User: How does this starting nanobody sit on its target, a tetratricopeptide repeat protein from Actinomycetes, or possibly one domain of it?

Target: MPLLKKVLTDRVRLLGDEHPDTLTSRANLAAAYWQAGRTNDAIPLLKKVLTDRVRLLGDEHPNTLTSRANLAAAYWQAGRTNDAITLLKKVLTDRVRLLGDEHPDTVAAARVLGVWRAAA

Starting nanobody: QVQLVESGGGSVQAGGSLRLSCAASGYTISDYNMAWFRQAPGKGDERVAVIYLISGSTNYADSVKGRFTISQDNAKNTVYLQMNSLKPEDTALYYCASNGLSGSSGYRVNWGQGTQVTVSS

This is the structural model for those sequences.
Amino acid sequence: MPLLKKVLTDRVRLLGDEHPDTLTSRANLAAAYWQAGRTNDAIPLLKKVLTDRVRLLGDEHPNTLTSRANLAAAYWQAGRTNDAITLLKKVLTDRVRLLGDEHPDTVAAARVLGVWRAAA
Amino acid sequence: QVQLVESGGGSVQAGGSLRLSCAASGYTISDYNMAWFRQAPGKGDERVAVIYLISGSTNYADSVKGRFTISQDNAKNTVYLQMNSLKPEDTALYYCASNGLSGSSGYRVNWGQGTQVTVSS
């Protein structure tokens, strides 16, 4: 975790808050927090990455969809089941339209959503 | 490629115990969180236990708290589910899943095939 924080801090200073490498560093730090079970530390970082990628890349860009799925996973881990399902449904809808029903990423999202809905 | 293989299922009388194993290959489990799910006939999936392998923290469904214990053996790349005081309603297909989140690759879940647990009254 300390190394990932330093990389993020340095990239914000050297490249700016919205540079693609800065967004990746922020996403990587959030992933580390999520993996440690530190969900409350992960969510703000994931929200900022998603917000910035929607503005910079558009709502349907593959990196934006990845960011939305990551935020959904964090909400699920936090017990915010309705928020998680809402975000993952949008990811699934967009992947069906962009990649088709049988694409591995579409199938994976559908299976996760099915499990979440059954558990909610 | 990531593979998860469950073992330890079987039939047991109510009140008995079983220990399930979930062995991972193709990756080091410390990069993931591991969970046990179960699916009873005609019901949806339930996450019964999760372990956050970096911190060692655990969480349980209310239906199994105090009876089930999830644990890890990183040397064997394996996660266990100790199930005590089993009840007929614990009858289900039990499967493990690894949950990974990556800034570049995104959220992924890898699923095991499952092992059957049957609890007789």

Reply: It lies across the target's helices. CDR1 and CDR2 meet target Trp34 through Gly37, CDR3 covers target Trp34, Asn70 and their neighbours, and framework residues rest against target Arg111 and Val115. Numbering is sequential along each chain, not by an antibody scheme. All structures and outcomes here are computed predictions, untested by experiment.

User: What does mutating the binder's serine 105 to asparagine do? This CDR3 serine only grazes target Thr66.

Reply: The variant is a far poorer predicted binder, so the starting design remains the current lead. Asn105 still grazes Thr66, and binder Leu53 and Ile54 gain backbone hydrogen bonds to target Gln35. These contacts don't explain the drop.

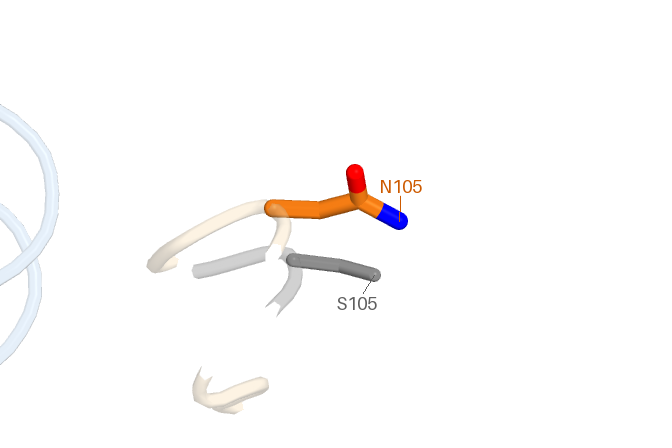
Serine 105 to asparagine, with the old side chain gray and the new one orange; target residues, blue in close-ups, are too distant to appear. Here and below, any dashes link polar atoms that lie close in one sampled model; the text goes by what most predictions agree on, which may be fewer bonds.

User: What about tyrosine 52 to isoleucine with arginine 108 to glycine? Tyr52 in CDR2 lies against target Gly37 and Gln77, while Arg108 in CDR3 has no consistent partner.

Reply: This variant is far less likely to bind, by the model, and cannot be placed reliably. Isoleucine may be a poor substitute for the flat ring, or glycine may loosen CDR3; the effects can't be separated.

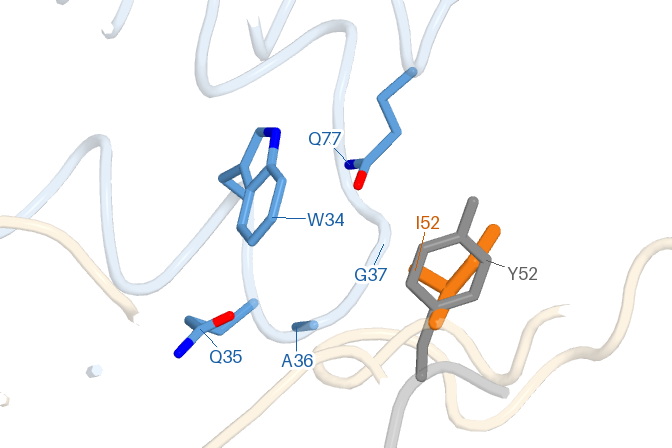
Tyrosine 52 to isoleucine, overlaid on the earlier pose near target Gly37 and Gln77.

User: And tyrosine 52 to glutamine with leucine 101 to isoleucine? Leu101 in CDR3 nestles among target Ala31, Trp34 and Asn70.

Reply: The pair is far inferior by the score. No dependable binding arrangement emerges. Losing the aromatic ring could be responsible, as could isoleucine's branching next to the backbone.

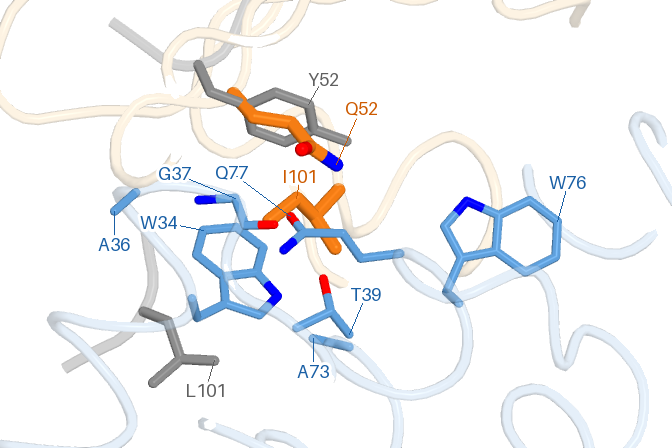
Tyrosine 52 to glutamine and leucine 101 to isoleucine, overlaid on the earlier pose near target Trp34, Gly37 and Gln77.

User: How does tyrosine 107 to asparagine fare? This CDR3 residue contacts target Trp34, Ala73 and Trp116, and its backbone hydrogen-bonds to target Asn70.

Reply: It gives a far poorer predicted binder, with no settled position on the target. A small, polar amide probably cannot cover the nonpolar surface that tyrosine's ring shares with the tryptophans.

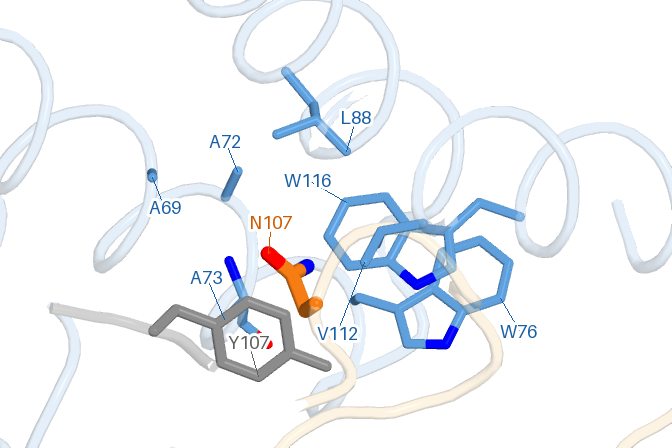
Tyrosine 107 to asparagine, overlaid on the earlier pose near target Ala73, Val112 and Trp116.

User: What happens with leucine 101 to arginine, at the spot bordered by target Ala31, Trp34 and Asn70?

Reply: By the model, the nanobody is much less likely to bind, and its placement becomes uncertain. The site presumably suits a compact hydrophobic group, whereas arginine is long and its charge is costly to bury.

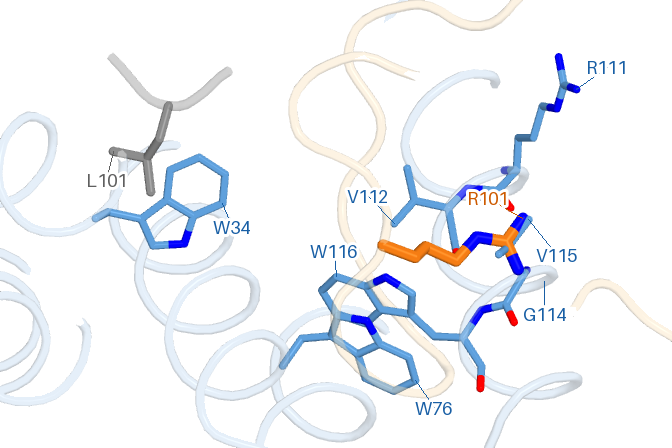
Leucine 101 to arginine, overlaid on the earlier pose with target Trp34, Trp76 and Trp116.

User: And asparagine 33 to glutamate? Asn33 in CDR1 leans on target Trp34 and Gln35.

Reply: That is far inferior by the score, so the starting design is still the current lead. No trustworthy complex is predicted. Glutamate may be too long here, and neither target neighbour offers a positive charge to balance it.

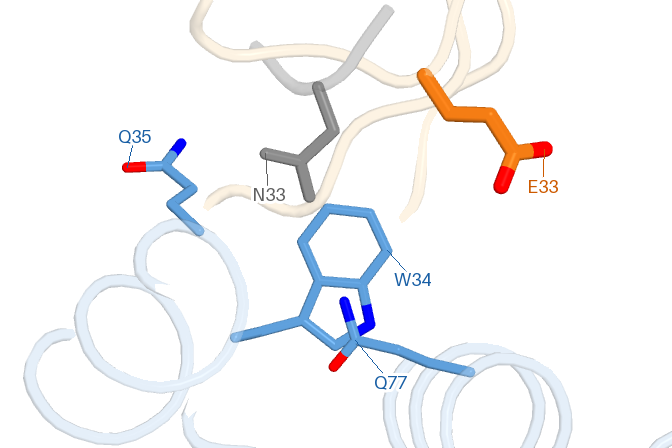
Asparagine 33 to glutamate, with target Trp34, Gln35 and Gln77.

User: What about asparagine 99 to glutamate with serine 104 to asparagine, both in CDR3? Asn99 rests on target Trp34, and Ser104 skims target Asn28 and Thr66.

Reply: This variant is a better predicted binder and becomes the current lead, carrying both mutations forward. Glu99 stays on Trp34, and Asn104 also brushes target Thr24. In CDR2, Leu53 gains a backbone hydrogen bond to target Gln35, and Ile54 reaches target Ala32. Closer seating of that loop may help, but neither mutation can be credited alone.

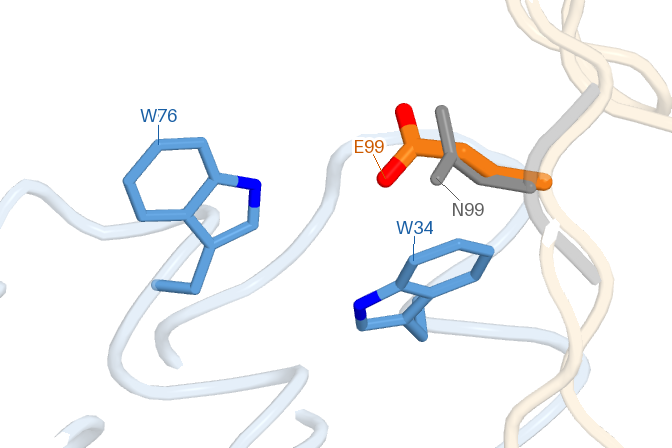
Asparagine 99 to glutamate, with target Trp34 and Trp76.

User: How about glycine 106 to valine? This CDR3 glycine lightly touches target Thr66 and Asn70.

Reply: The variant is far less likely to bind than the current lead, by the model, and finds no convincing fit. Valine's branched side chain may crowd the target or disfavor a backbone bend that glycine allows.

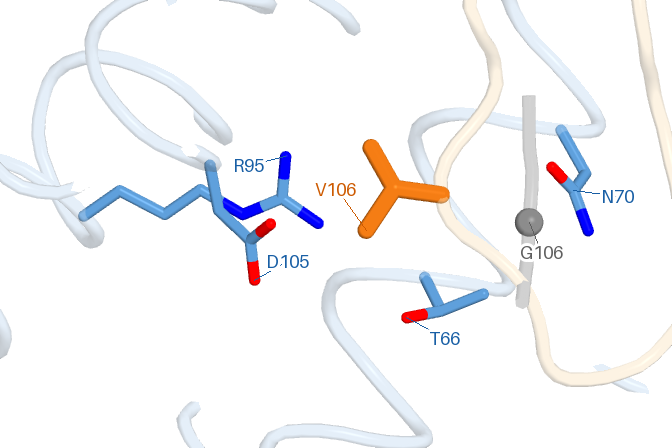
Glycine 106 to valine, with target Thr66, Asn70 and Arg95.

User: What does isoleucine 54 to leucine do? Ile54 in CDR2 lies over target Ala32, Gln35 and Ala36.

Reply: It is superior by the score and joins the current lead. Leu54 keeps those contacts and adds a backbone hydrogen bond to Gln35, although binder Asn33 leaves Gln35 and binder Gly103 loses its hydrogen bond to target Asn28. Moving the branch outward may let the backbones approach while still covering the alanines.

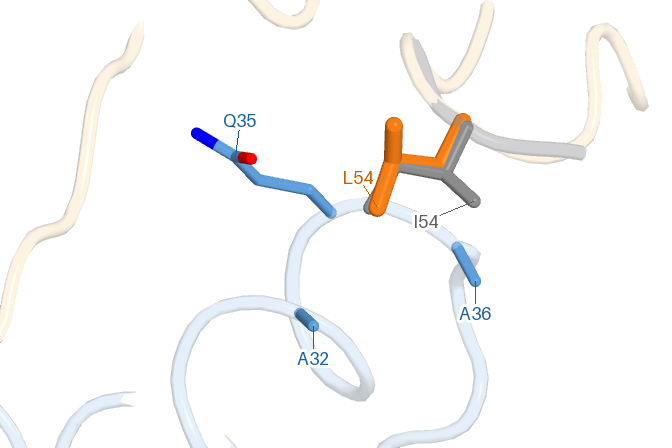
Isoleucine 54 to leucine, with target Ala32, Gln35 and Ala36.

User: And tyrosine 52 to histidine with leucine 54 to glutamine? Tyr52 now contacts target Ala36, Gly37 and Gln77, beside the patch Leu54 covers.

Reply: The result is a poorer predicted binder. His52 retains only Gln77, and Gln54 only target Gln35. The backbone hydrogen bonds from binder positions 53 and 54 disappear, as does framework Phe37's contact with target Trp76. Together, these more polar residues probably cover the alanine-rich patch less well.

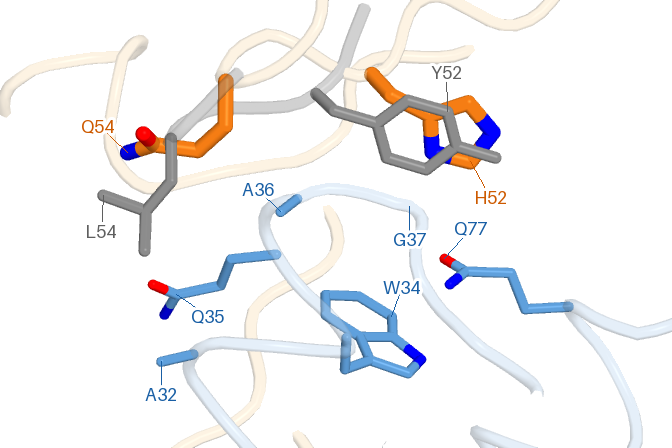
Tyrosine 52 to histidine and leucine 54 to glutamine, with target Gln35, Ala36 and Gln77.

User: What about leucine 101 to serine? The leucine still touches target Ala31, Trp34 and Asn70.

Reply: By the score, it is far inferior. Ser101 keeps Trp34 and hydrogen-bonds to Asn70 and, through its backbone, target Gln35. It loses Ala31, however, and binder Phe37 leaves target Trp76. The new polar bonds apparently cannot replace leucine's hydrophobic bulk.

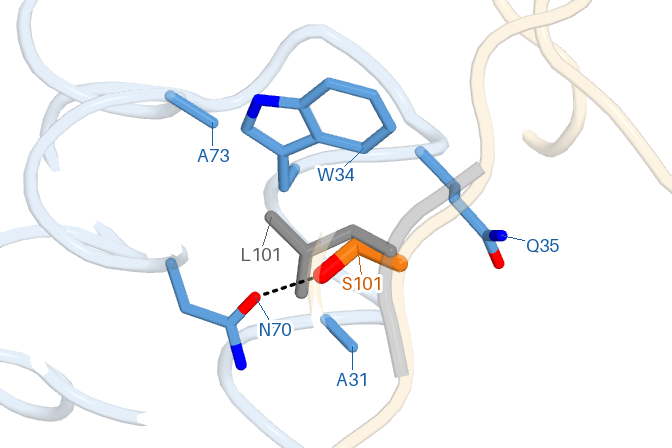
Leucine 101 to serine, with target Ala31, Trp34, Gln35 and Asn70.

User: How does glycine 106 to aspartate fare, given glycine's faint contact with target Thr66 and Asn70?

Reply: It is less likely to bind, by the model. Asp106 hydrogen-bonds to Thr66 and forms a salt bridge with target Arg95. Binder Asp45 and Ser105 also gain contacts, while binder Trp111 loses target Val112. Polar partners may explain why aspartate costs less than valine, but the loop seems to prefer glycine's small size or flexibility.

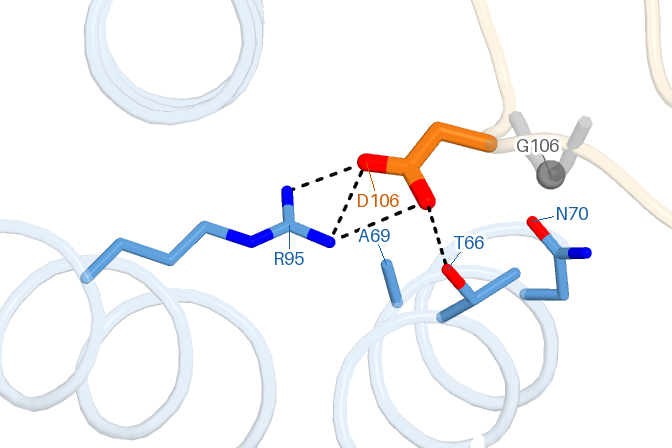
Glycine 106 to aspartate, with target Thr66, Asn70 and Arg95.

User: And asparagine 33 to serine? In the current lead, Asn33 rests against target Trp34.

Reply: This is a poorer predicted binder. Ser33 trades that contact for a hydrogen bond to target Gln35. Binder Glu99 also leaves Trp34, and binder Arg108 loses a salt bridge with target Asp105. Serine may be too short to support the packing around the tryptophan.

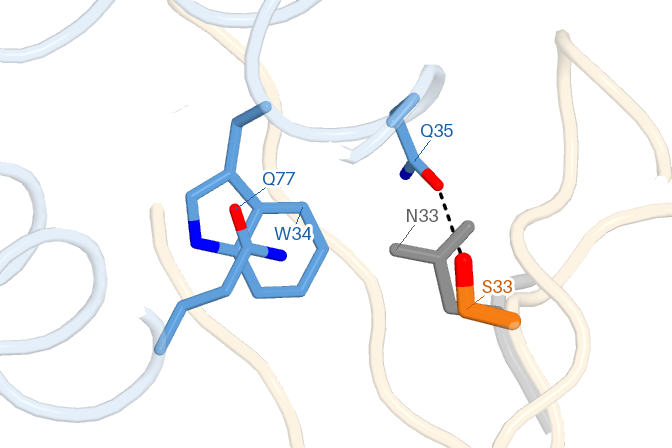
Asparagine 33 to serine, with target Trp34, Gln35 and Gln77.

User: What of leucine 101 to valine with serine 105 to lysine? Leu101 sits by target Ala31, Trp34 and Asn70, and Ser105 just reaches target Thr66.

Reply: The variant is inferior by the score. Both positions keep their partners, and Val101 adds a backbone hydrogen bond to target Gln35. Despite other added contacts, binder Leu53 loses Gln35 and binder Leu54 loses target Ala32. The shorter valine might shift the nanobody at CDR2's expense, though lysine could contribute.

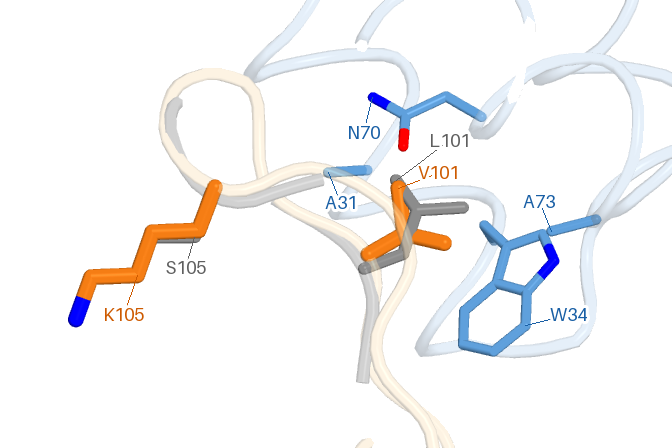
Leucine 101 to valine and serine 105 to lysine, with target Ala31, Trp34 and Asn70.

User: And asparagine 33 to glutamine with leucine 101 to lysine? Both existing residues touch target Trp34.

Reply: By the model, this variant is far less likely to bind, and its position is unresolved. Lysine may bring the same charge problem as arginine, while the longer glutamine may crowd Trp34.

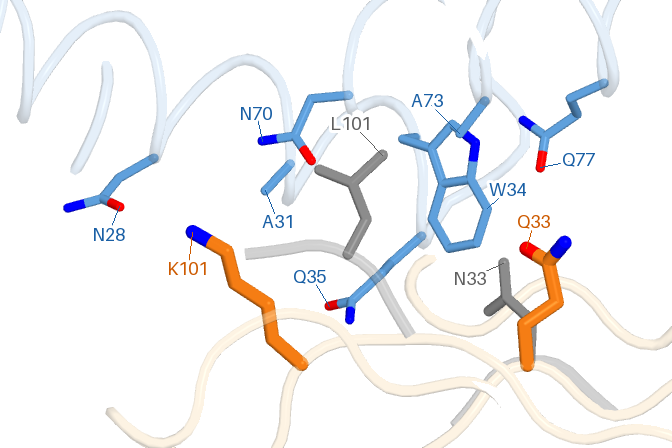
Asparagine 33 to glutamine and leucine 101 to lysine, overlaid on the earlier pose near target Trp34, Gln35 and Asn70.

User: What about tyrosine 52 to phenylalanine with glycine 103 to isoleucine? Tyr52 covers target Ala36, Gly37 and Gln77, while Gly103 in CDR3 skims target Ala27, Asn28 and nearby residues.

Reply: It is about equal by the score, and neither mutation is kept. Phe52 preserves the ring's contacts, and Ile103 settles against Ala27 and Asn28. Tyrosine's hydroxyl may be dispensable, although the mutations could be offsetting each other.

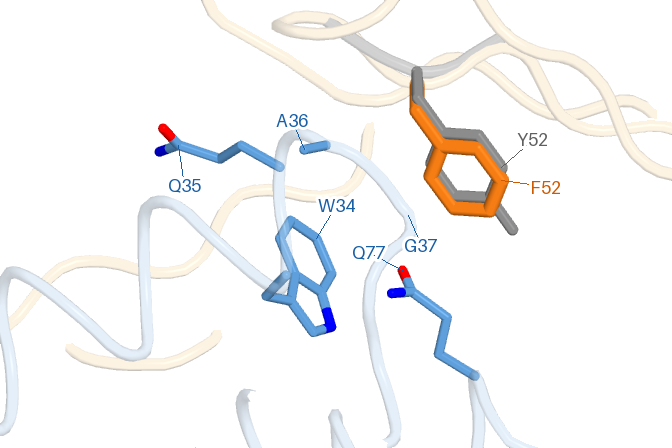
Tyrosine 52 to phenylalanine, with target Ala36, Gly37 and Gln77.

User: How does glycine 100 to arginine do? Gly100 in CDR3 makes only glancing contact with target Trp34.

Reply: The variant is more likely to bind, by the model, and becomes the current lead. Arg100 merely brushes target Trp34 and Gln35. Binder Asn33 regains its packing against Gln35, while binder Leu53 loses its own. These small shifts don't account for the gain.

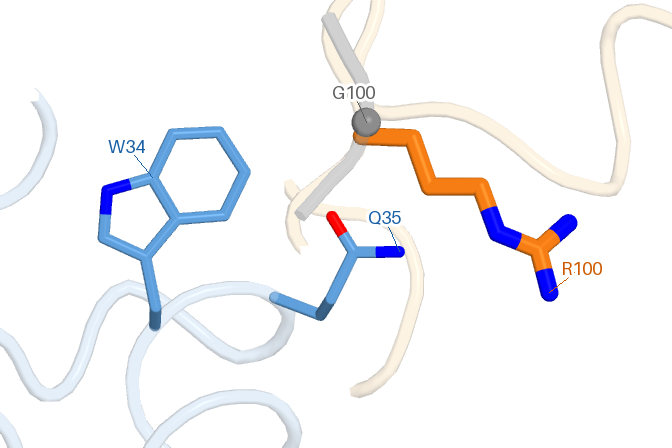
Glycine 100 to arginine, with target Trp34 and Gln35.

User: And leucine 54 to alanine? Leu54 covers target Ala32, Gln35 and Ala36, with a backbone hydrogen bond to Gln35.

Reply: That makes a poorer predicted binder, so leucine stays. Ala54 hardly reaches Gln35, and the backbone hydrogen bonds from binder positions 53 and 54 vanish, although binder Asn33 gains hydrogen bonds to target Trp34 and Gln77. Leucine's nonpolar bulk probably holds CDR2 where the backbones can pair.

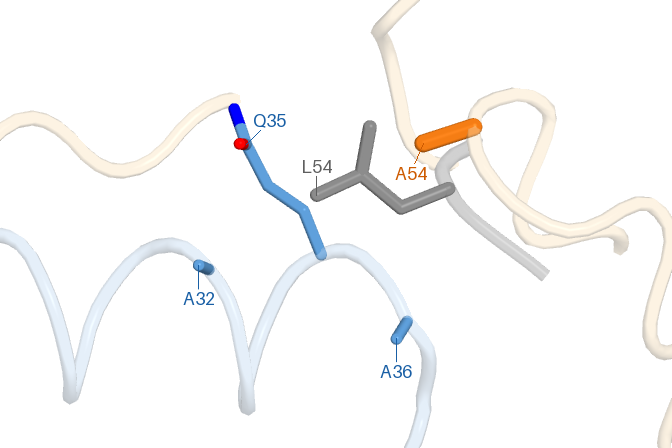
Leucine 54 to alanine, with target Ala32, Gln35 and Ala36.

User: Which design is best overall?

Reply: The one combining isoleucine 54 to leucine, asparagine 99 to glutamate, glycine 100 to arginine and serine 104 to asparagine. It is a far better predicted binder than the start, with a confidently modelled interface.

Its sequence: QVQLVESGGGSVQAGGSLRLSCAASGYTISDYNMAWFRQAPGKGDERVAVIYLLSGSTNYADSVKGRFTISQDNAKNTVYLQMNSLKPEDTALYYCASERLSGNSGYRVNWGQGTQVTVSS

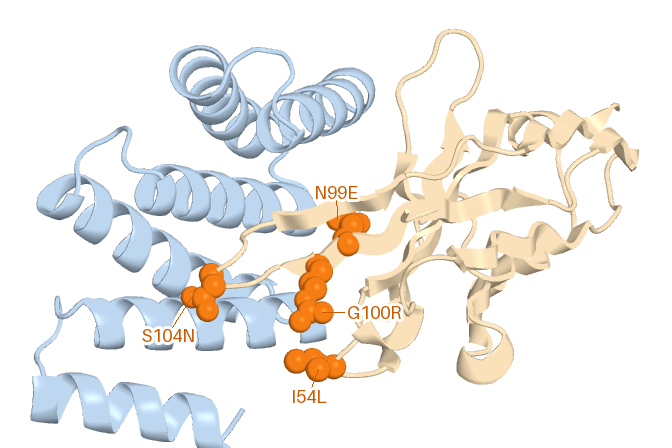
The final complex, with the target pale blue, the binder pale orange and side chains that differ from the start as orange spheres.

User: What does this target want from a binder?

Reply: The predictions favor a hydrophobic centre around target Trp34, made by binder Leu101 and the ring of Tyr107, with the CDR3 backbone hydrogen-bonding to target Asn70. In CDR2 they favor leucine at 54 over target Ala32 and Ala36, backbone hydrogen bonds to target Gln35, and probably a tyrosine-like ring at 52. Framework Phe37 and Trp111 extend the interface to target Trp76, Val112 and Val115.

They also favor keeping the binder's Asn33, Ser105 and Gly106, and adding Arg100 and the pairing of Glu99 with Asn104, though the reasons for those gains are unclear. They disfavor charged or small polar residues at 101, losing the ring at 107, trimming 54 to alanine and adding a side chain at 106. Above all, avoid trading well-fitted packing for extra hydrogen bonds, which repeatedly fail to make up the loss in predicted binding.